Reshaping a minibinder against a Bacteroidota sorting domain protein

A glycine, the one residue with no side chain, sat in a loop of the target site, just after a valine and an isoleucine. The neighboring strands carried more hydrophobic residues, along with a pair of threonines and a lysine. The target was a secretion system C-terminal sorting domain-containing protein from Bacteroidota.

Target sequence: MKLLYKIFLLAMLPLGFMVQDVKAQNVEQQRTLSTSDKKMIAYPIPANSAVYFKISVALRNEAKTVELVNVIGKTVAIQNINADGNDIVFGGLNQLPEGIYIGVMKNTEGKIIQTTKLMIQH

Starting minibinder, 68 residues: DMSPKEEFFKLIKKYSDKLGVRKYKDKDGNTIYEITIKEKGITLKVREDAPPEKYELFMYMLKELLNN

Structure prediction before any mutation:
Amino acid sequence: MKLLYKIFLLAMLPLGFMVQDVKAQNVEQQRTLSTSDKKMIAYPIPANSAVYFKISVALRNEAKTVELVNVIGKTVAIQNINADGNDIVFGGLNQLPEGIYIGVMKNTEGKIIQTTKLMIQH
Amino acid sequence: DMSPKEEFFKLIKKYSDKLGVRKYKDKDGNTIYEITIKEKGITLKVREDAPPEKYELFMYMLKELLNN
């Protein structure tokens, strides 16, 4: 009789965990709504004289610009995202100090919709 | 609803064990916050009187750097 109660209690525990997992999964889904189908990738890392941004098709439908931003929040370069589907390129990076930069993608309303880290090394 | 500045400092508090915070006045009397990501040694600088869109930018930058 005591052993059967232990087995029954163990069966009830998975149900409790599944409910909690569903809620935690739902919260994580909300936090990551823009991730799997919406990507911006900077290459090469590190970048020397130029950096390219590959942008997923889903992002190109809503994206307008990509900005290079330094760690003090200054925009050092900006490019429009064209409908041609080519990767976005920033050249002339030799003129920039070495270090960490953030690629910042904005929509037509000026809202940030994606970021990616890059490093400039000469 | 929270302002971008309030959201930024809430994020700083949430990740305080990974961050160093320094506050000082510059030569012109502006209050400056320096936020250091300890693991990476990267320091962000933001003026306290920065406009909301600048605080939003720094919030995204901080999230990006904390995730990598």
């Amino acid at each position: 009789m005591k052993l059967l109660y232990k087995i029954f209690l163990l069966a009830m525990l998975p149900l409790g965990f599944m409910v909690q997992d569903v809620k935690a999964q739902n919260v994580e889904q909300q936090r990551t709504l823009s991730t799997s189908d919406k990507k911006m990738i900077a290459y090469p890392i590190p970048a020397n004289s130029a950096v390219y941004f590959k942008i997923s098709v889903a992002l190109r439908n809503e994206a307008k610009t990509v900005e290079l931003v330094n760690v003090i929040g200054k925009t050092v370069a900006i490019q429009n995202i064209n409908a041609d589907g080519n990767d976005i390129v920033f050249g002339g990076l030799n003129q920039l100090p070495e270090g960490i930069y953030i690629g910042v993608m904005k929509n037509t309303e000026g809202k940030i919709i994606q970021t990616t880290k890059l490093m400039i090394q000469h | 609803d929270m302002s971008p500045k309030e959201e930024f400092f809430k994020l700083i508090k949430k990740y305080s064990d990974k961050l160093g915070v320094r506050k000082y006045k510059d030569k012109d009397g502006n209050t400056i916050y320096e936020i250091t990501i300890k693991e990476k040694g990267i320091t962000l600088k933001v003026r306290e009187d920065a406009p909301p869109e600048k605080y939003e930018l720094f919030m995204y930058m901080l999230k990006e750097l904390l995730n990598n």

All structures and outcomes described here were computed, not measured.

The binder initially leaned mostly on its second helix, where L57, F58, Y60, M61 and L65 covered the target's hydrophobic surface. On the same helix, K54 hydrogen-bonded to the backbone of that glycine, target G73, while E64 bonded to target T115 and the backbone of target K117. From the binder's third strand, I42 and L44 rested on target I100 and V71.

The first variant changed L to V at position 57, and predicted affinity fell sharply. The leucine had nestled against target G73, V104 and I112, whereas with valine the model could not place the binder reliably. Valine is shorter and less suited to a helix, and either property may have mattered.

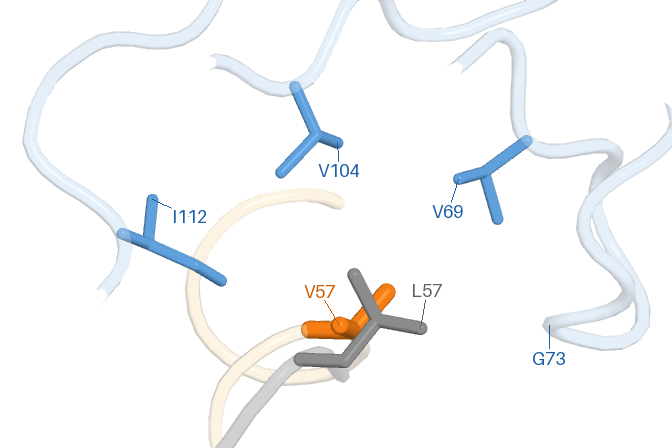
L to V at position 57 near target G73, V104 and I112, with the old side chain gray, the new one orange and target residues blue. These views use one predicted model apiece and draw its polar contacts as dashes; the text goes by what most predictions agree on, which may be fewer bonds.

Changing E to N at position 64 was expected to hurt. Asparagine still hydrogen-bonded to target T115, but it lost glutamate's packing against target T116 and K117 and the bond to the K117 backbone. The shorter side chain apparently could not span this stretch of strand.

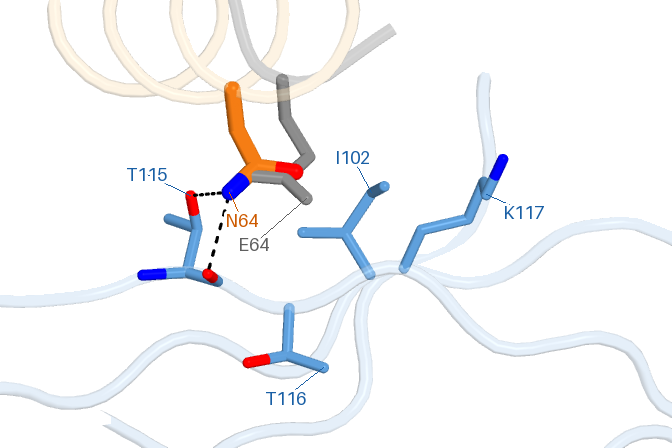
E to N at position 64, with target T115, T116 and K117.

With E to W at position 64, the design was far less likely to bind, by the model. No dependable complex emerged. A bulky indole probably could neither fit glutamate's space nor accept hydrogen bonds as its carboxylate could.

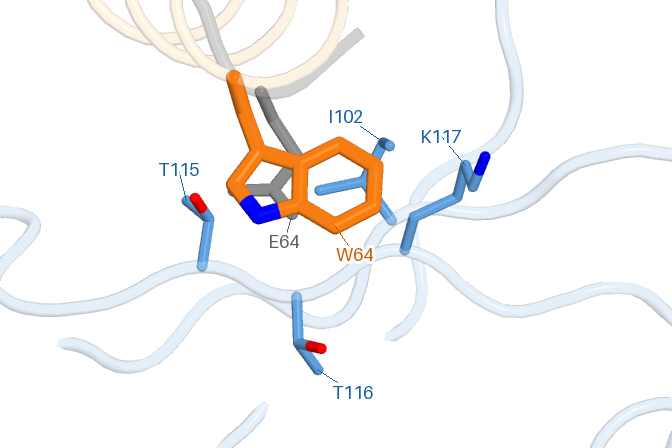
E to W at position 64, overlaid on the earlier pose beside target T115, T116 and K117.

The next variant combined K to H at position 40, L to K at position 44 and L to P at position 57. Predicted affinity plunged, and the binding mode became uncertain. Removing the loop lysine might have eased repulsion from target K117, but the variant also put a charge where L44 had met target V71, and a proline inside the interface helix. Their separate effects were unknown.

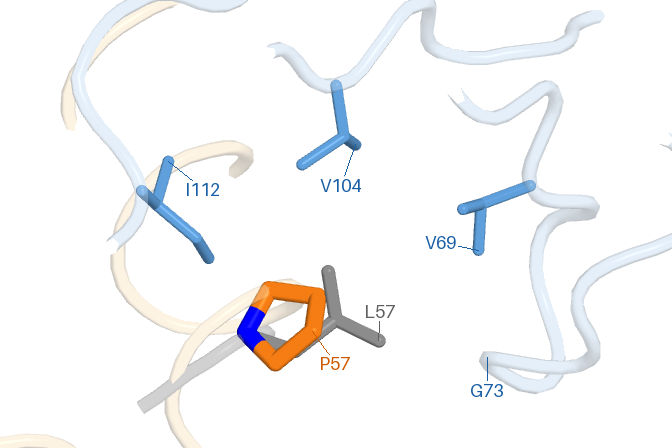
L to P at position 57, overlaid on the earlier pose near target G73, V104 and I112.

A replacement of M to E at position 61 was expected to hurt badly. Methionine had lain across target V69, V71 and I102, and the glutamate variant found no convincing fit. Burying a charge among those nonpolar side chains was probably too costly.

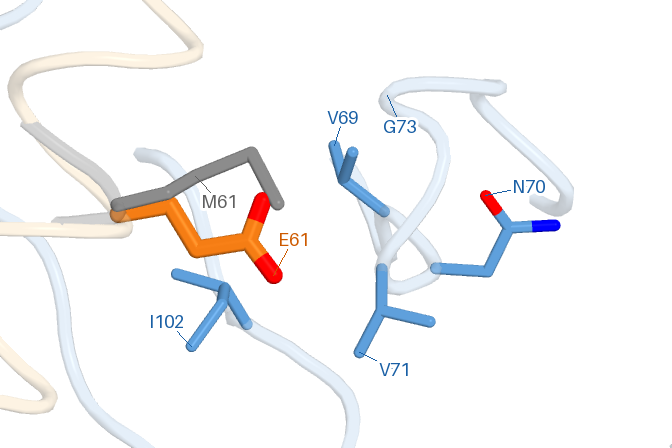
M to E at position 61, overlaid on the earlier pose near target V69, V71 and I102.

After K to L at position 54, predicted affinity fell. Leucine, whose side chain cannot donate a hydrogen bond, only grazed target G73 where lysine had bonded to the backbone. A new bond from the binder's N68 backbone to target K117 evidently did not compensate.

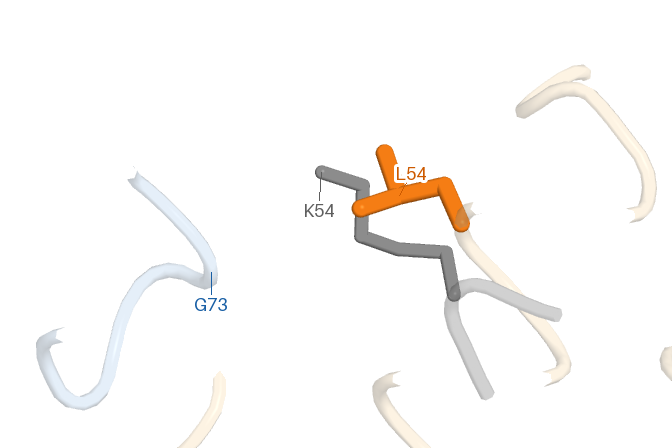
K to L at position 54, beside target G73.

Changing E to D at position 56, also on the second helix, raised predicted affinity. Both residues merely brushed target I112, so the local contacts did not explain the gain. Elsewhere, the backbones of binder K45 and target V71 became hydrogen-bonded, and the binder's N68 backbone bonded to target K117, which may have contributed. This variant displaced the starting sequence as the best design so far.

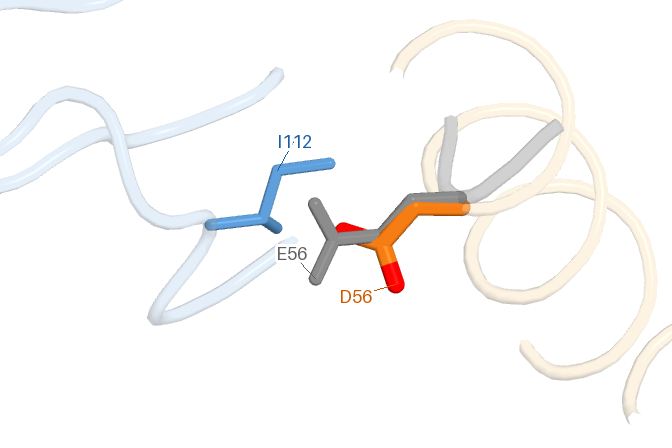
E to D at position 56, beside target I112.

On that background, K to R at position 45 made binding less likely, by the model. The lysine, on the third strand, had packed against target I72 and shared a backbone bond with target V71, while arginine held no lasting contact. Nearby packing shifted and binder K54 lost its bond to target G73, suggesting that even a charge-preserving replacement could unsettle its surroundings.

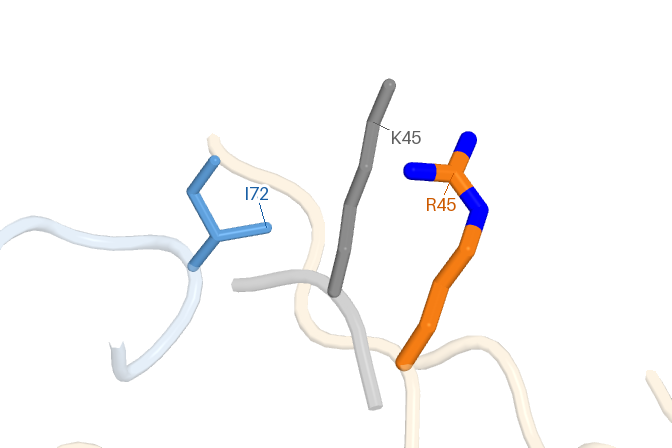
K to R at position 45, beside target I72.

Next came K to R at position 54, and predicted affinity rose. Where lysine had bonded to the backbone of target G73, arginine reached the backbones of both I72 and G73 and also lay against the glycine. Its broad guanidinium group probably suited the loop's carbonyls. Binder I42 moved from target I100 to V71 and binder K40 settled on I100, while L44's packing and K45's backbone bond with V71 were lost. R54 joined D56 in the best design so far.

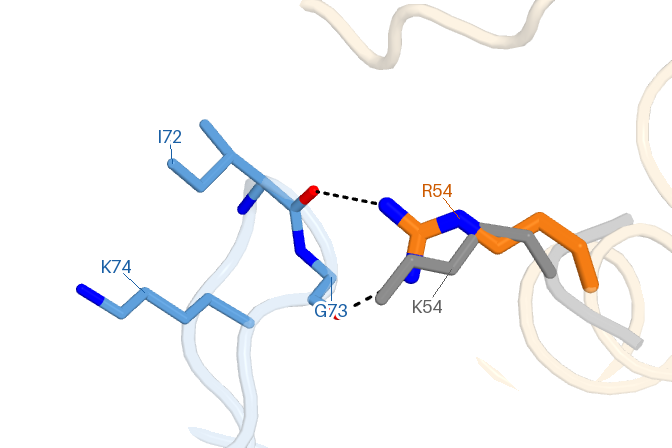
K to R at position 54, with target I72, G73 and K74.

With M to H at position 61, predicted affinity dropped steeply. Methionine had by now been resting on target V71 and G73, and histidine left the binder without a credible placement. Together with the glutamate result, this suggested a need for a flexible, nonpolar side chain.

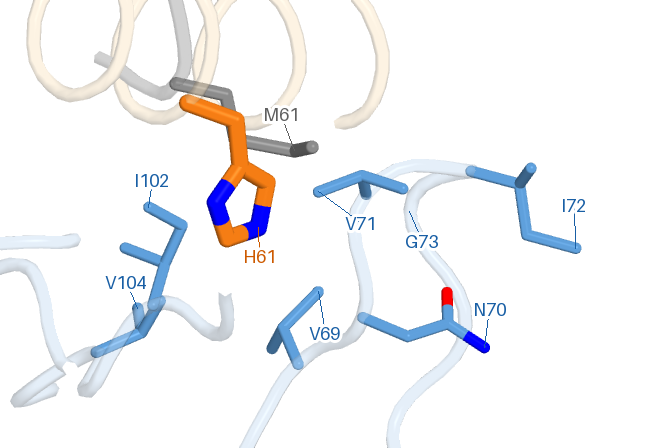
M to H at position 61, overlaid on the earlier pose near target V71, G73 and I102.

Changing R to H at position 54 was expected to do great harm. The model no longer settled on a complex. Histidine, shorter and mostly neutral, presumably could not reproduce arginine's bonds to the backbone of target I72 and G73.

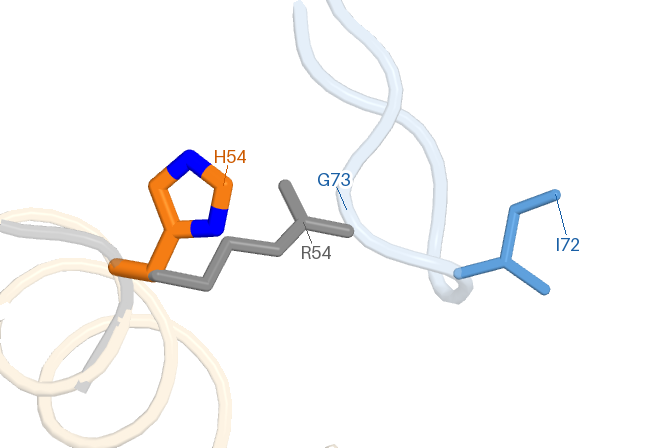
R to H at position 54, overlaid on the earlier pose beside target I72 and G73.

Another variant rewrote the third strand with I to T at position 42, T to V at position 43 and L to V at position 44. It was much less likely to bind, by the model. Position 42 still packed against target V71, position 44 still skimmed it, and position 43 lost its faint touch. Binder K40 came off target I100, while binder F58 gained target I72. These modest shifts did not account for so large a drop.

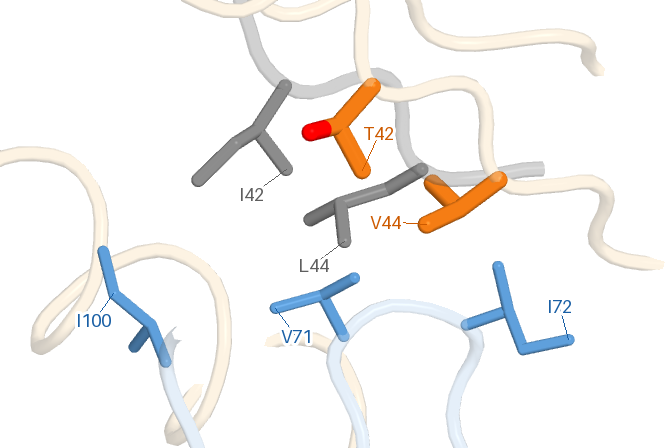
I to T at position 42 and L to V at position 44, with target V71, I72 and I100.

Together, I to V at position 42, D to I at position 56 and N to W at position 68 lowered predicted affinity. Contacts at positions 42 and 56 stayed much the same. Tryptophan leaned on target K117, which asparagine had hardly reached, but a bond from the binder's N67 backbone to that lysine disappeared. This may have been a poor trade, though no replacement was tested alone.

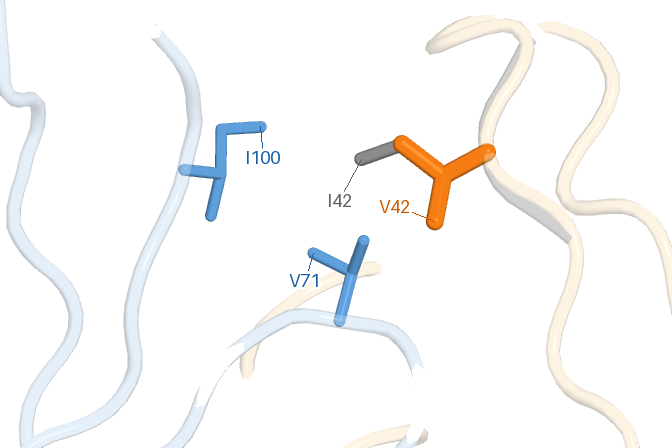
I to V at position 42 near target V71 and I100, with the old binder overlaid on the new pose.

The combination of I to V at position 12, N to S at position 67 and N to P at position 68 was expected to help. Position 12, in the first helix, had no stable target contact before or after. In the tail, S67 kept the backbone bond to target K117 and added one from its side chain, while the P68 backbone also bonded to that lysine. A better-anchored tail was a plausible cause, although the credit belonged to the set. All three were carried into the best design so far.

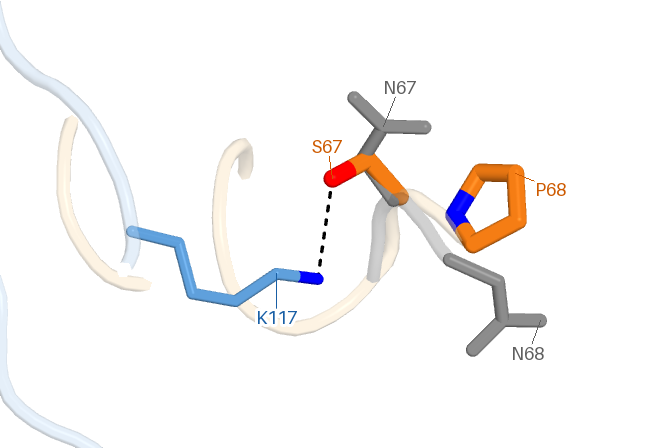
N to S at position 67 and N to P at position 68, beside target K117.

A variant with D to N at position 56, M to V at position 61 and E to F at position 64 sent predicted affinity far down. Its docking was unresolved. D56 had scarcely met target I112, so the likelier causes were the loss of M61 from target V71 and G73, or of E64 from target I102 and T115 through K117.

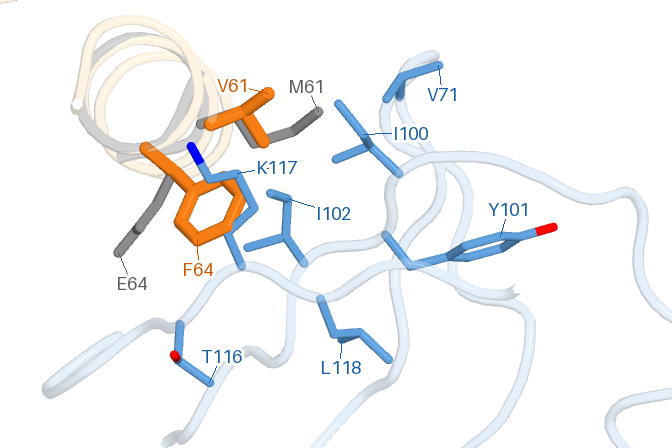
M to V at position 61 and E to F at position 64, overlaid on the earlier pose near target V71, I102 and K117.

Changing R to K at position 54 reduced predicted affinity. The restored lysine made only glancing contact with target G73, and arginine's bonds to the loop backbone were gone, supporting the earlier inference about the guanidinium group.

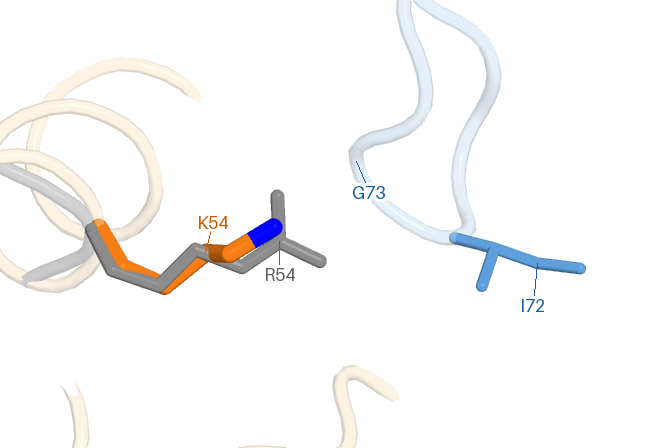
R to K at position 54, beside target I72 and G73.

The overall best design therefore carried V12, R54, D56, S67 and P68. Its predicted affinity was far above that of the start, and its interface was modelled with confidence.

Final sequence: DMSPKEEFFKLVKKYSDKLGVRKYKDKDGNTIYEITIKEKGITLKVREDAPPERYDLFMYMLKELLSP

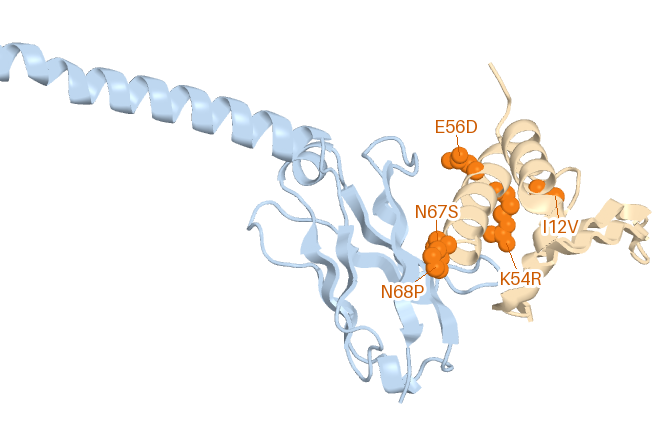
The final complex, with the target pale blue, the binder pale orange and side chains that differ from the start as orange spheres.

The predictions favored a hydrophobic helix face secured by hydrogen bonds on either side. At its center, they preferred leucine at binder position 57 against target I112 and flexible, nonpolar methionine at 61 against target V71 and G73. Binder F58, Y60 and L65 extended that face but were never varied, and I42 added packing from the strand. For the polar anchors, the model favored arginine at 54 for the backbone of target I72 and G73, glutamate at 64 for target T115 through K117, and a tail able to hydrogen-bond to K117, as S67 and P68 did. It also preferred aspartate to glutamate at 56, for unclear reasons. The changes to avoid, by these predictions, were charged or polar residues at 61, valine at 57, shorter side chains at 54, shorter or aromatic ones at 64, and the replacements tried along the third strand.